Designing a minibinder against the methyltransferase TsaA

The surface of TsaA that the binder covers is made largely of strands and loops, with exposed aromatic and aliphatic side chains set among charged ones. The target is the tRNA-Thr(GGU) m(6)t(6)A37 methyltransferase from Actinomycetes, or possibly one domain of it, and the binder has 64 residues.

Target sequence: MSHPPAPLGADAVVPLSPIGYVVTDYARPQETPPQATLAYGDQGHVVLYEPYAGGLDGIAEGWYAWLLTWLHDQTEEETAPLQVVPRGWEGSGRTTGVYATRTPNRHNRIGLSLVRVREVKGNVLHFDGVDLVNGTPVLDIKPYSPTSDTPPESD

Starting binder: MKMSYEEAARRLREEKNITVSRFRNAQGETRYLAIPVYTDPEHPKAGKHLPLILTYDELLAKLQ

Backbone model:
């Protein structure tokens, strides 16, 4: 459909590189649960590349952590739309902006999964809550923090 | 005739345990991110091989 406005030139690329990848039992996107929190019976792990492994220090069993991932395209379309039809709006004729949704079909294809840490051993973080295809690149890991991640009470 | 991307990606995943993603670089050229996956977390190579950014011909060469 339409391209987003381009206030930056073609050289305006933010360099990112994966810090590791996930290992899961899901070979295809269609096999994955809609989100990690619905699948805490399923186990997976993140393998960090050796230069980043020290970044796991301090992460403990029982923590919740956000995995920020790069989702390979689950569709054949290479350009993500800015207007999408969210789940539950099918047939309505209505759309909404992609950034008002959590659709994986989005520019930059960043995925966000909240997992429960089972164990950190060496360069490997073992977790519950698998909603990712095997080999999905991991861009970053952040702990879930109720102080930071829960909106404050009004007033 | 070159193998389709879908068939190459399937074979790399199934035969070589390499996960492949397709993307366009800053110059608009199609490139392929190839990740060798070691499913055993105790494998001595797990985490030692950085991902590869390949052209399509280089991707096909990984099936050899």
């Amino acid at each position: 459909m339409s391209h987003p406005p381009a206030p930056l030139g073609a050289d305006a690329v933010v360099p990112l590189s994966p810090i590791g990848y996930v290992v899961t039992d899901y070979a295809r996107p269609q096999e994955t649960p809609p989100q990690a929190t619905l699948a805490y019976g399923d186990q997976g792990h993140v393998v960090l590349y050796e230069p980043y492994a020290g970044g796991l220090d301090g992460i403990a069993e029982g923590w919740y952590a956000w995995l920020l991932t790069w989702l390979h395209d689950q569709t054949e379309e290479e350009t993500a739309p800015l207007q999408v039809v969210p789940r539950g709006w099918e047939g309505s004729g209505r759309t909404t902006g992609v950034y008002a949704t959590r659709t994986p079909n989005r520019h930059n294809r960043i995925g966000l999964s909240l997992v429960r840490v089972r164990e950190v051993k060496g360069n490997v973080l073992h977790f519950d809550g698998v909603d990712l295809v095997n080999g999905t690149p991991v861009l970053d890991i952040k702990p879930y923090s109720p102080t930071s991640d829960t909106p404050p009470e009004s007033d | 005739m070159k193998m389709s991307y879908e068939e190459a990606a399937r074979r790399l995943r199934e035969e070589k345990n390499i996960t492949v993603s397709r993307f366009r670089n800053a110059q608009g050229e199609t490139r392929y991110l190839a990740i060798p996956v070691y499913t055993d977390p105790e494998h001595p190579k797990a985490g030692k091989h950085l991902p590869l950014i390949l052209t399509y011909d280089e991707l096909l060469a990984k099936l050899q």

Nothing here is measured: the structures are predictions, and each change in binding is a model's assessment of them.

At the start, the binder's first two strands lie across target W70, H72, G135, P137 and Y21. The long loop that follows passes target V23, H45, K121 and N123, then reaches Y49 and E50. Each trial alters the best design so far and is compared with it.

Trial 1. With L33V and P51M, computed binding goes down sharply. Binder L33, on the second strand, rests against target W70, and loop residue P51 against target P18 and Y49. The variant cannot be placed reliably, so its contacts are unknown. Valine shortens the reach toward the tryptophan, while methionine removes proline's restraint on the loop; either could be responsible.

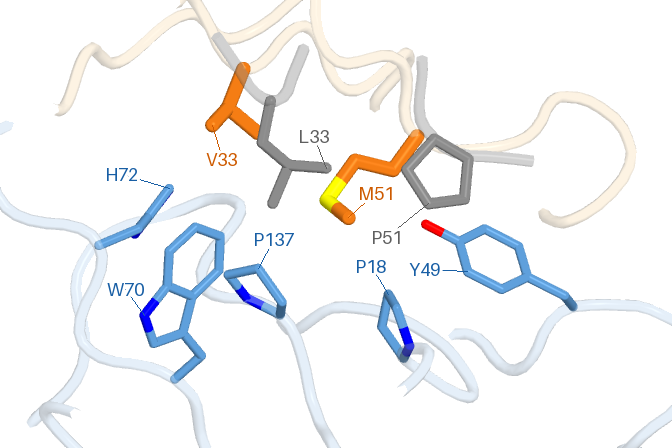
P51M and L33V with target P18, Y49 and W70; in the close-ups, old side chains are gray, new ones orange and target residues blue. Throughout, dashed lines are the polar contacts of just the one model drawn; the discussion ignores those that don't recur across predictions.

Trial 2. The pair I35N and T39D ranks far worse. Binder I35, also on the second strand, meets target Y21 and P137, and loop residue T39 meets target V23. No dependable binding position emerges for the variant. Both substitutions bring more polar groups to largely nonpolar partners, which probably offer little in exchange for the water those groups must shed.

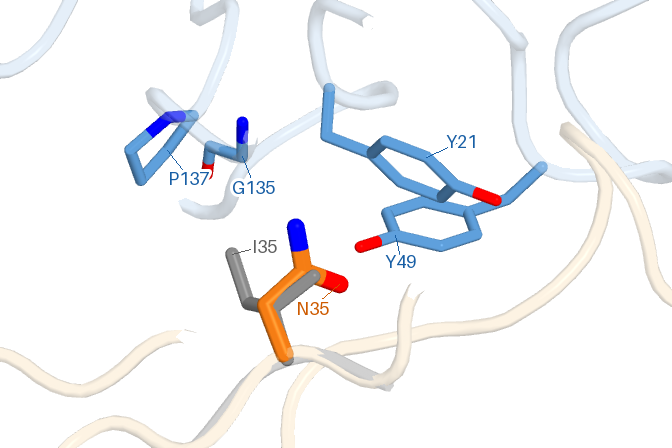
I35N near target Y21, G135 and P137, with the variant laid onto the earlier design's pose.

Trial 3. T39L and E42D make the binder much less likely to bind, by the model. Before the change, T39 touches target V23, and E42, in the same loop, forms a salt bridge with target K121. Afterward the placement is uncertain. Leucine may be too bulky, or aspartate too short to reach the lysine. The starting design stays.

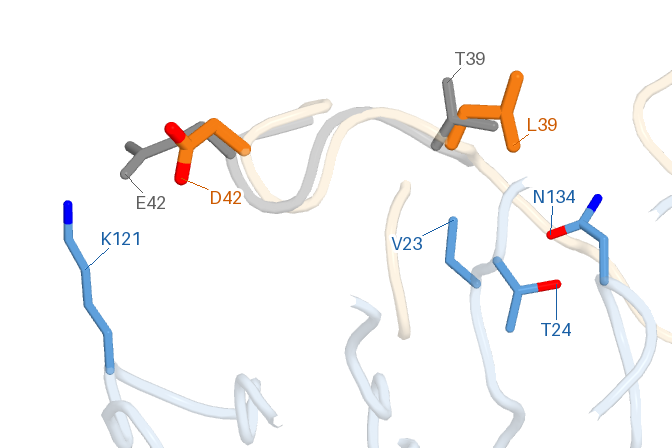
T39L and E42D with target V23 and K121.

Trial 4. H49D ranks better and is carried forward. This binder loop position only grazes target Y49, whether it holds histidine or aspartate, so its contacts do not explain the gain.

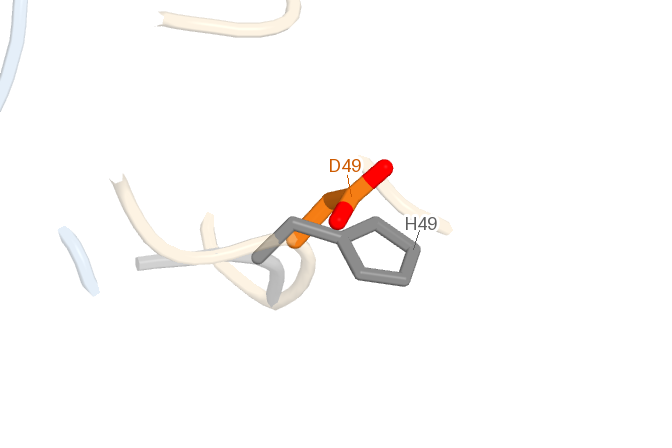
H49D, with no target residue close enough to be drawn.

Trial 5. A26V together with L33V sends computed binding down steeply. Binder A26 sits in a loop against target V13, and L33 against target W70; the variant has no trustworthy pose. L33V has now appeared in two heavy losses, which casts suspicion on the shorter side chain, though crowding by valine at 26 could also contribute.

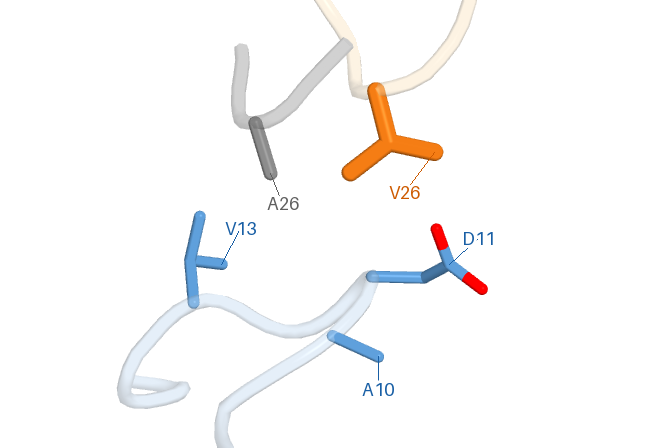
A26V with target A10, D11 and V13.

Trial 6. E6R leaves computed binding about the same and is not kept. On the binder's first helix, a glutamate near the like charge of target E76 becomes an arginine that forms a salt bridge with it. Binder R22 also pairs with target D73. However, binder S21 loses touch with target H72, and the backbone of binder T39 loses a hydrogen bond to target H45. These shifts may cancel, and exposed salt bridges often yield little because water competes for both charges.

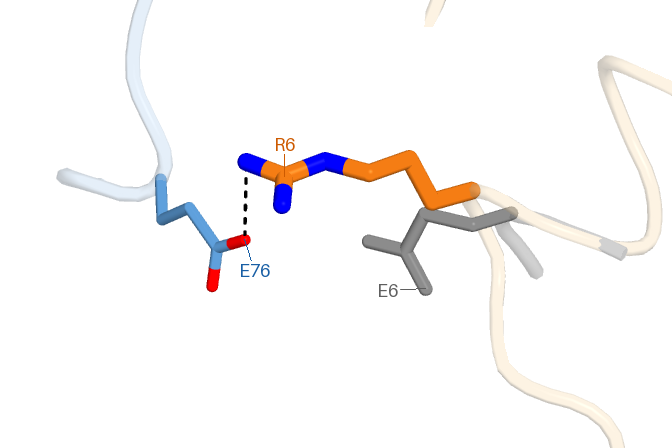
E6R with target E76.

Trial 7. Combining F23W with D49M ranks far worse. Binder F23, on the first strand, lies against target W70, whereas D49 has only a glancing contact with target Y49. The model cannot settle on a position for the variant. The larger ring may not fit beside W70, but the aspartate that helped in trial 4 is also gone.

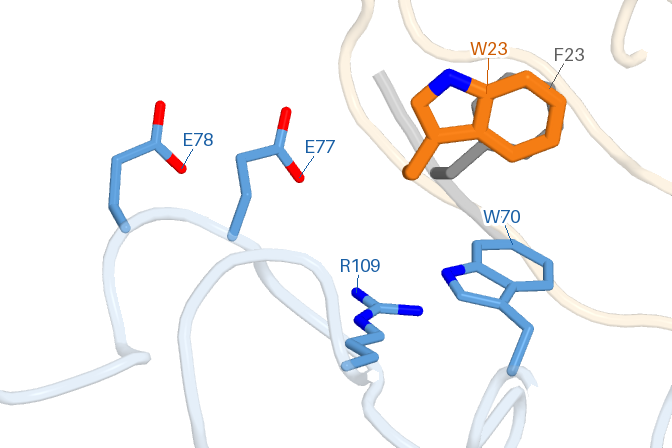
F23W with target W70, E78 and R109.

Trial 8. With F23H and L33M, the design is far less likely to bind, by the model. Both new side chains still touch target W70. Binder T19 gains a hydrogen bond to the backbone of target N134 and binder R22 a salt bridge with target E76, while binder T39 loses its bond to target H45. Contact with W70 alone appears insufficient: polar histidine and flexible methionine may cover it less well than phenylalanine and leucine.

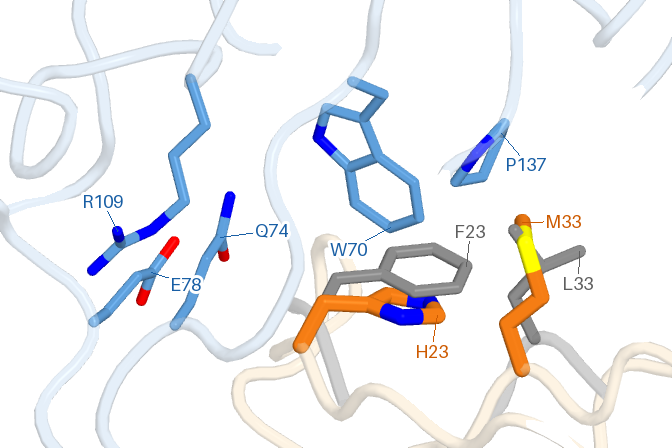
L33M and F23H with target W70, R109 and P137.

Trial 9. A46L ranks about level and is set aside. In the binder's long loop, the alanine's backbone hydrogen bond to target N123 gives way to a contact between leucine and target V47. Binder R22 gains a salt bridge with target E76, and the bond from binder T39 to target H45 drops out. The position seems to have room for a larger side chain, without net benefit.

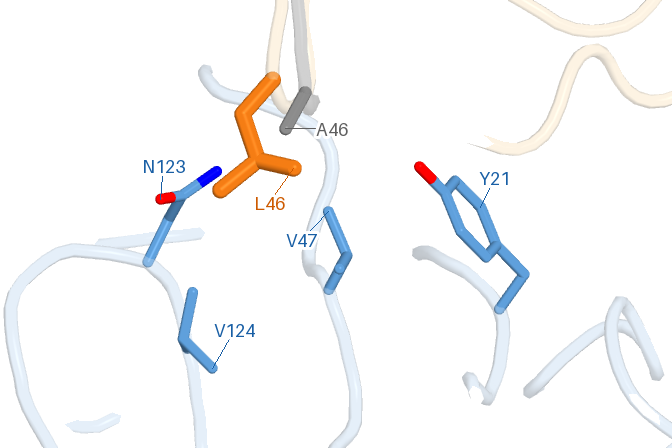
A46L with target V47, N123 and V124.

Trial 10. Computed binding goes down heavily with R22F and L33F. Binder R22, on the first strand, hydrogen-bonds through its backbone to target R109, and L33 adjoins target W70. The variant's pose is unreliable. Phenylalanine at 22 removes a positive charge from an acidic neighborhood, and at 33 it may crowd the tryptophan; the trial cannot separate the two.

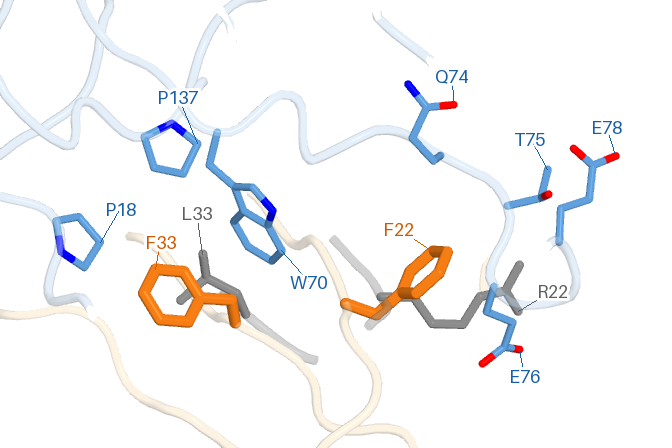
R22F and L33F with target W70, E76 and E78.

Trial 11. Y38F with G47K, both in the binder's long loop, ranks worse. Position 38 loses its backbone hydrogen bond to target Y21 and only brushes Y21 and V23. The lysine keeps glycine's backbone bond to target E50 and adds contacts with target Y49, E50 and N123. Nearby, binder A46 switches its backbone bond from target N123 to Y21, and binder P51 gains target P18, but binder T39 and P41 lose target H45 and H126, respectively. The loop seems to settle less favorably, perhaps because glycine allows backbone angles that lysine resists.

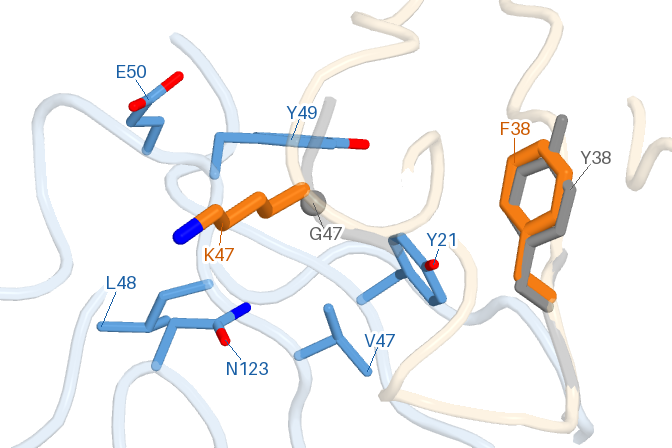
G47K and Y38F with target Y21, Y49, E50 and N123.

Trial 12. E42R makes the binder far less likely to bind, by the model. The glutamate's salt bridge with target K121 cannot survive the charge reversal, and no reliable pose is found. Because this substitution comes alone, the loss belongs to position 42. Repulsion between arginine and lysine, on top of the missing bridge, is the likely reason.

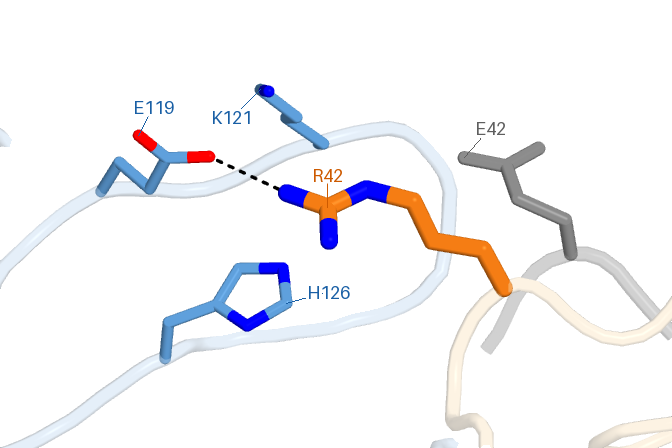
E42R with target E119, K121 and H126.

Trial 13. With S21V, computed binding goes up, and the valine joins H49D in the best design so far. Serine on the binder's first strand touches target W70 and H72; valine keeps these contacts and reaches target P137 as well. Binder T19 also gains a hydrogen bond to the backbone of target N134. Valine suits a strand, and its methyl groups probably fill the space among these rings better than a hydroxyl does.

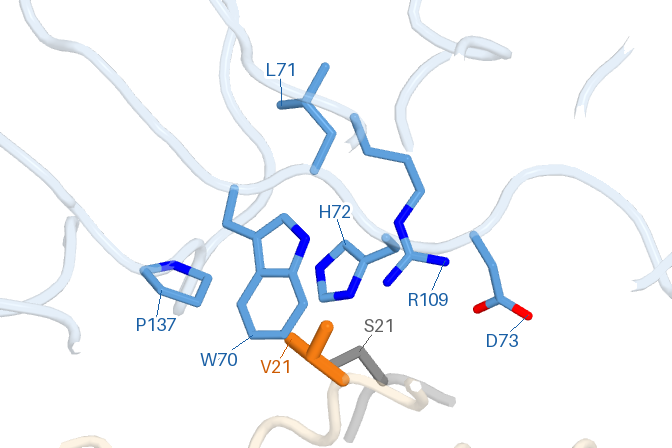
S21V with target W70, H72 and P137.

Trial 14. V20L leaves the ranking essentially unchanged and is not adopted. This first-strand position hydrogen-bonds to target H72 through its backbone, which leucine does just as valine does. Elsewhere, binder R13 is no longer close to the like charge of target R28, to no evident advantage.

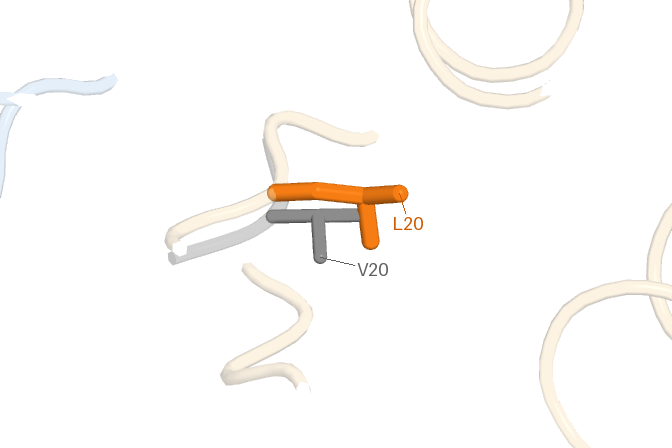
V20L, with no target residue near enough to be drawn.

Trial 15. R13A and L52E together rank better, and both are carried forward. Binder R13, on the first helix, sits near the positive charge of target R28, whereas alanine has no persistent contact. Position 52, on the third strand, makes no lasting target contact as leucine or glutamate. Relief of repulsion is plausible, but the arginines also separate in trial 14 without a gain, and neither substitution is tested alone.

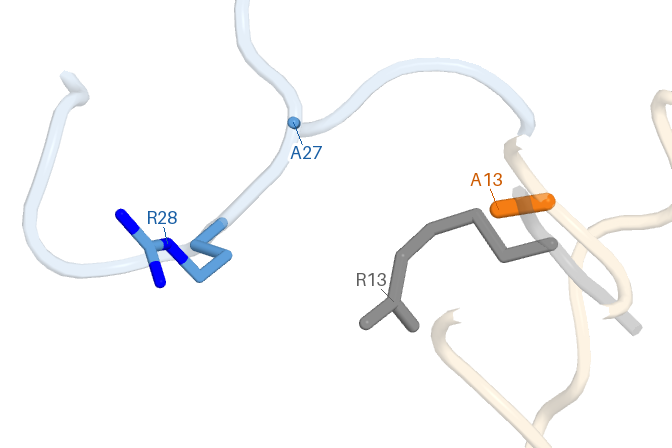
R13A with target A27 and R28.

Trial 16. V21F plus E42D lowers computed binding. The phenylalanine keeps target H72 and P137 and adds L71, G135 and T136, but gives up the valine's contact with W70. Aspartate at binder position 42 loses the salt bridge to target K121. A ring too large for the valine's place and an acid too short for its partner are both reasonable explanations.

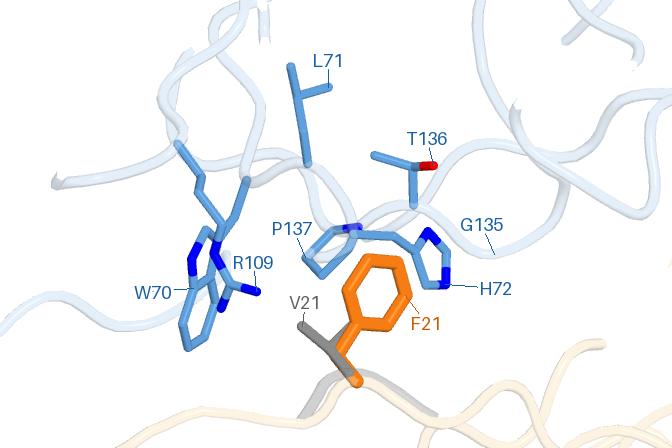
V21F with target W70, L71, H72, G135, T136 and P137.

Trial 17. With Y38F and D49Y, the design is less likely to bind, by the model. This time binder F38 retains the backbone hydrogen bond to target Y21, and the new tyrosine, like the aspartate, only skims target Y49. Binder A26 loses contact with target V13. The contacts at the substituted positions do not account for the decline, though Y38F also features in trial 11 and the helpful aspartate is again removed.

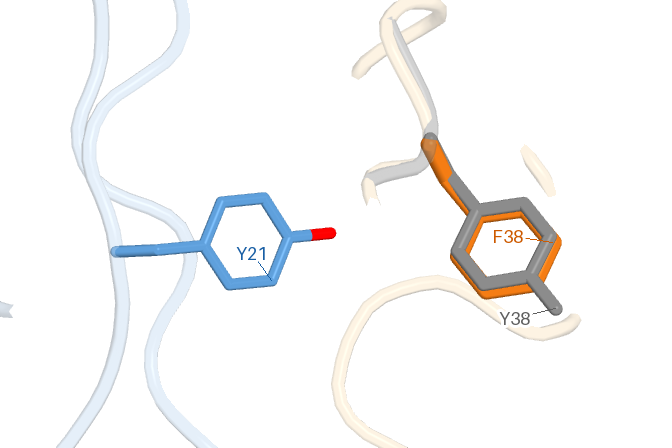
Y38F with target Y21.

Trial 18. F23K ranks far worse. The phenylalanine's contact with target W70 disappears, the lysine finds no stable partner, and the binder shifts position. Binder L33 also leaves W70, while binder T19 and A26 lose target N134 and V13. This lone substitution suggests that F23 anchors the surrounding interface, a job poorly suited to a flexible, charged side chain.

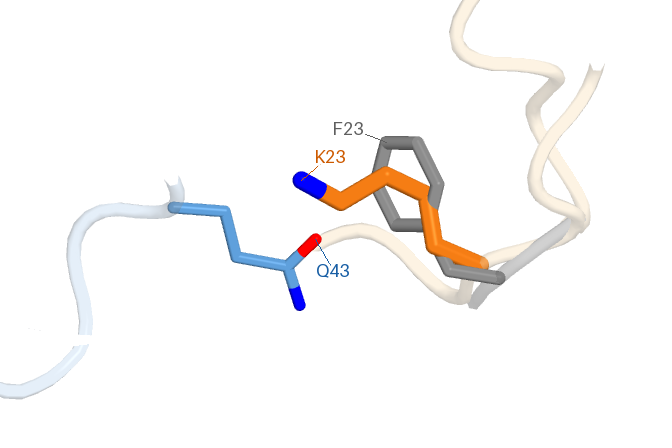
F23K with target Q43, the old binder laid onto the new pose.

Trial 19. Computed binding goes down with F23T and L50E. Threonine still touches target W70, but the glutamate only grazes target Y49, against which the binder's loop leucine rested. Binder R22 gains hydrogen bonds to the backbone of target T75 and E77 and a contact with E78, while binder T19, V21 and A26 lose target N134, H72 and V13, respectively. The new polar interactions apparently cannot make up for weaker nonpolar packing.

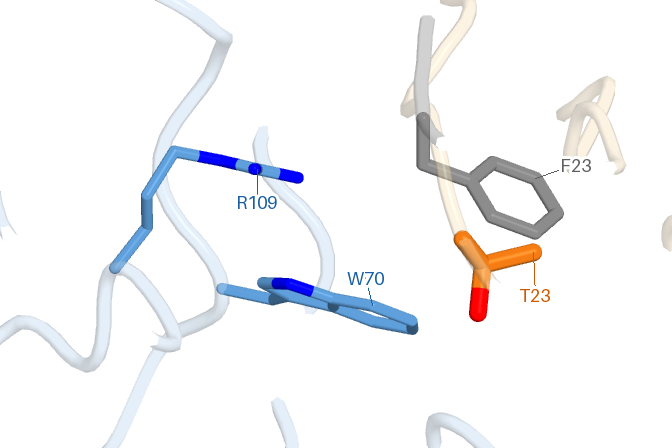
F23T with target W70 and R109.

The best design overall is the one from trial 15, carrying R13A, S21V, H49D and L52E. It ranks far better than the start, and the model is confident of its interface.

Final binder: MKMSYEEAARRLAEEKNITVVRFRNAQGETRYLAIPVYTDPEHPKAGKDLPEILTYDELLAKLQ

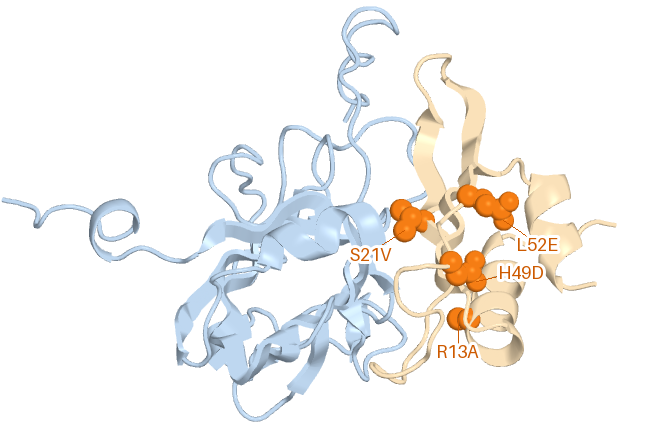
The whole final complex, with the target pale blue, the binder pale orange and the side chains that differ from the start as orange spheres.

The predictions favor closely fitted nonpolar side chains around target W70, H72 and P137: valine at binder position 21, phenylalanine at 23 and leucine at 33. They also favor glutamate at 42, with the charge and length to reach target K121. Lysine at 23 and arginine at 42 are the clearest things to avoid, since each causes a large computed loss by itself. The case for L33 rests on paired substitutions.

Similar paired evidence favors keeping binder I35 against target Y21 and P137, T39 against V23, and L50 and P51 against Y49, along with Y38 and G47, whose backbones bond to target Y21 and E50. Aspartate at 49 is preferred for reasons the contacts leave open, and alanine at 13 with glutamate at 52 is supported only as a pair. Binder positions 6, 20 and 46 tolerate the substitutions tried. In these predictions, extra salt bridges at the edge bring no clear gain, and they are a poor exchange for the fit around W70.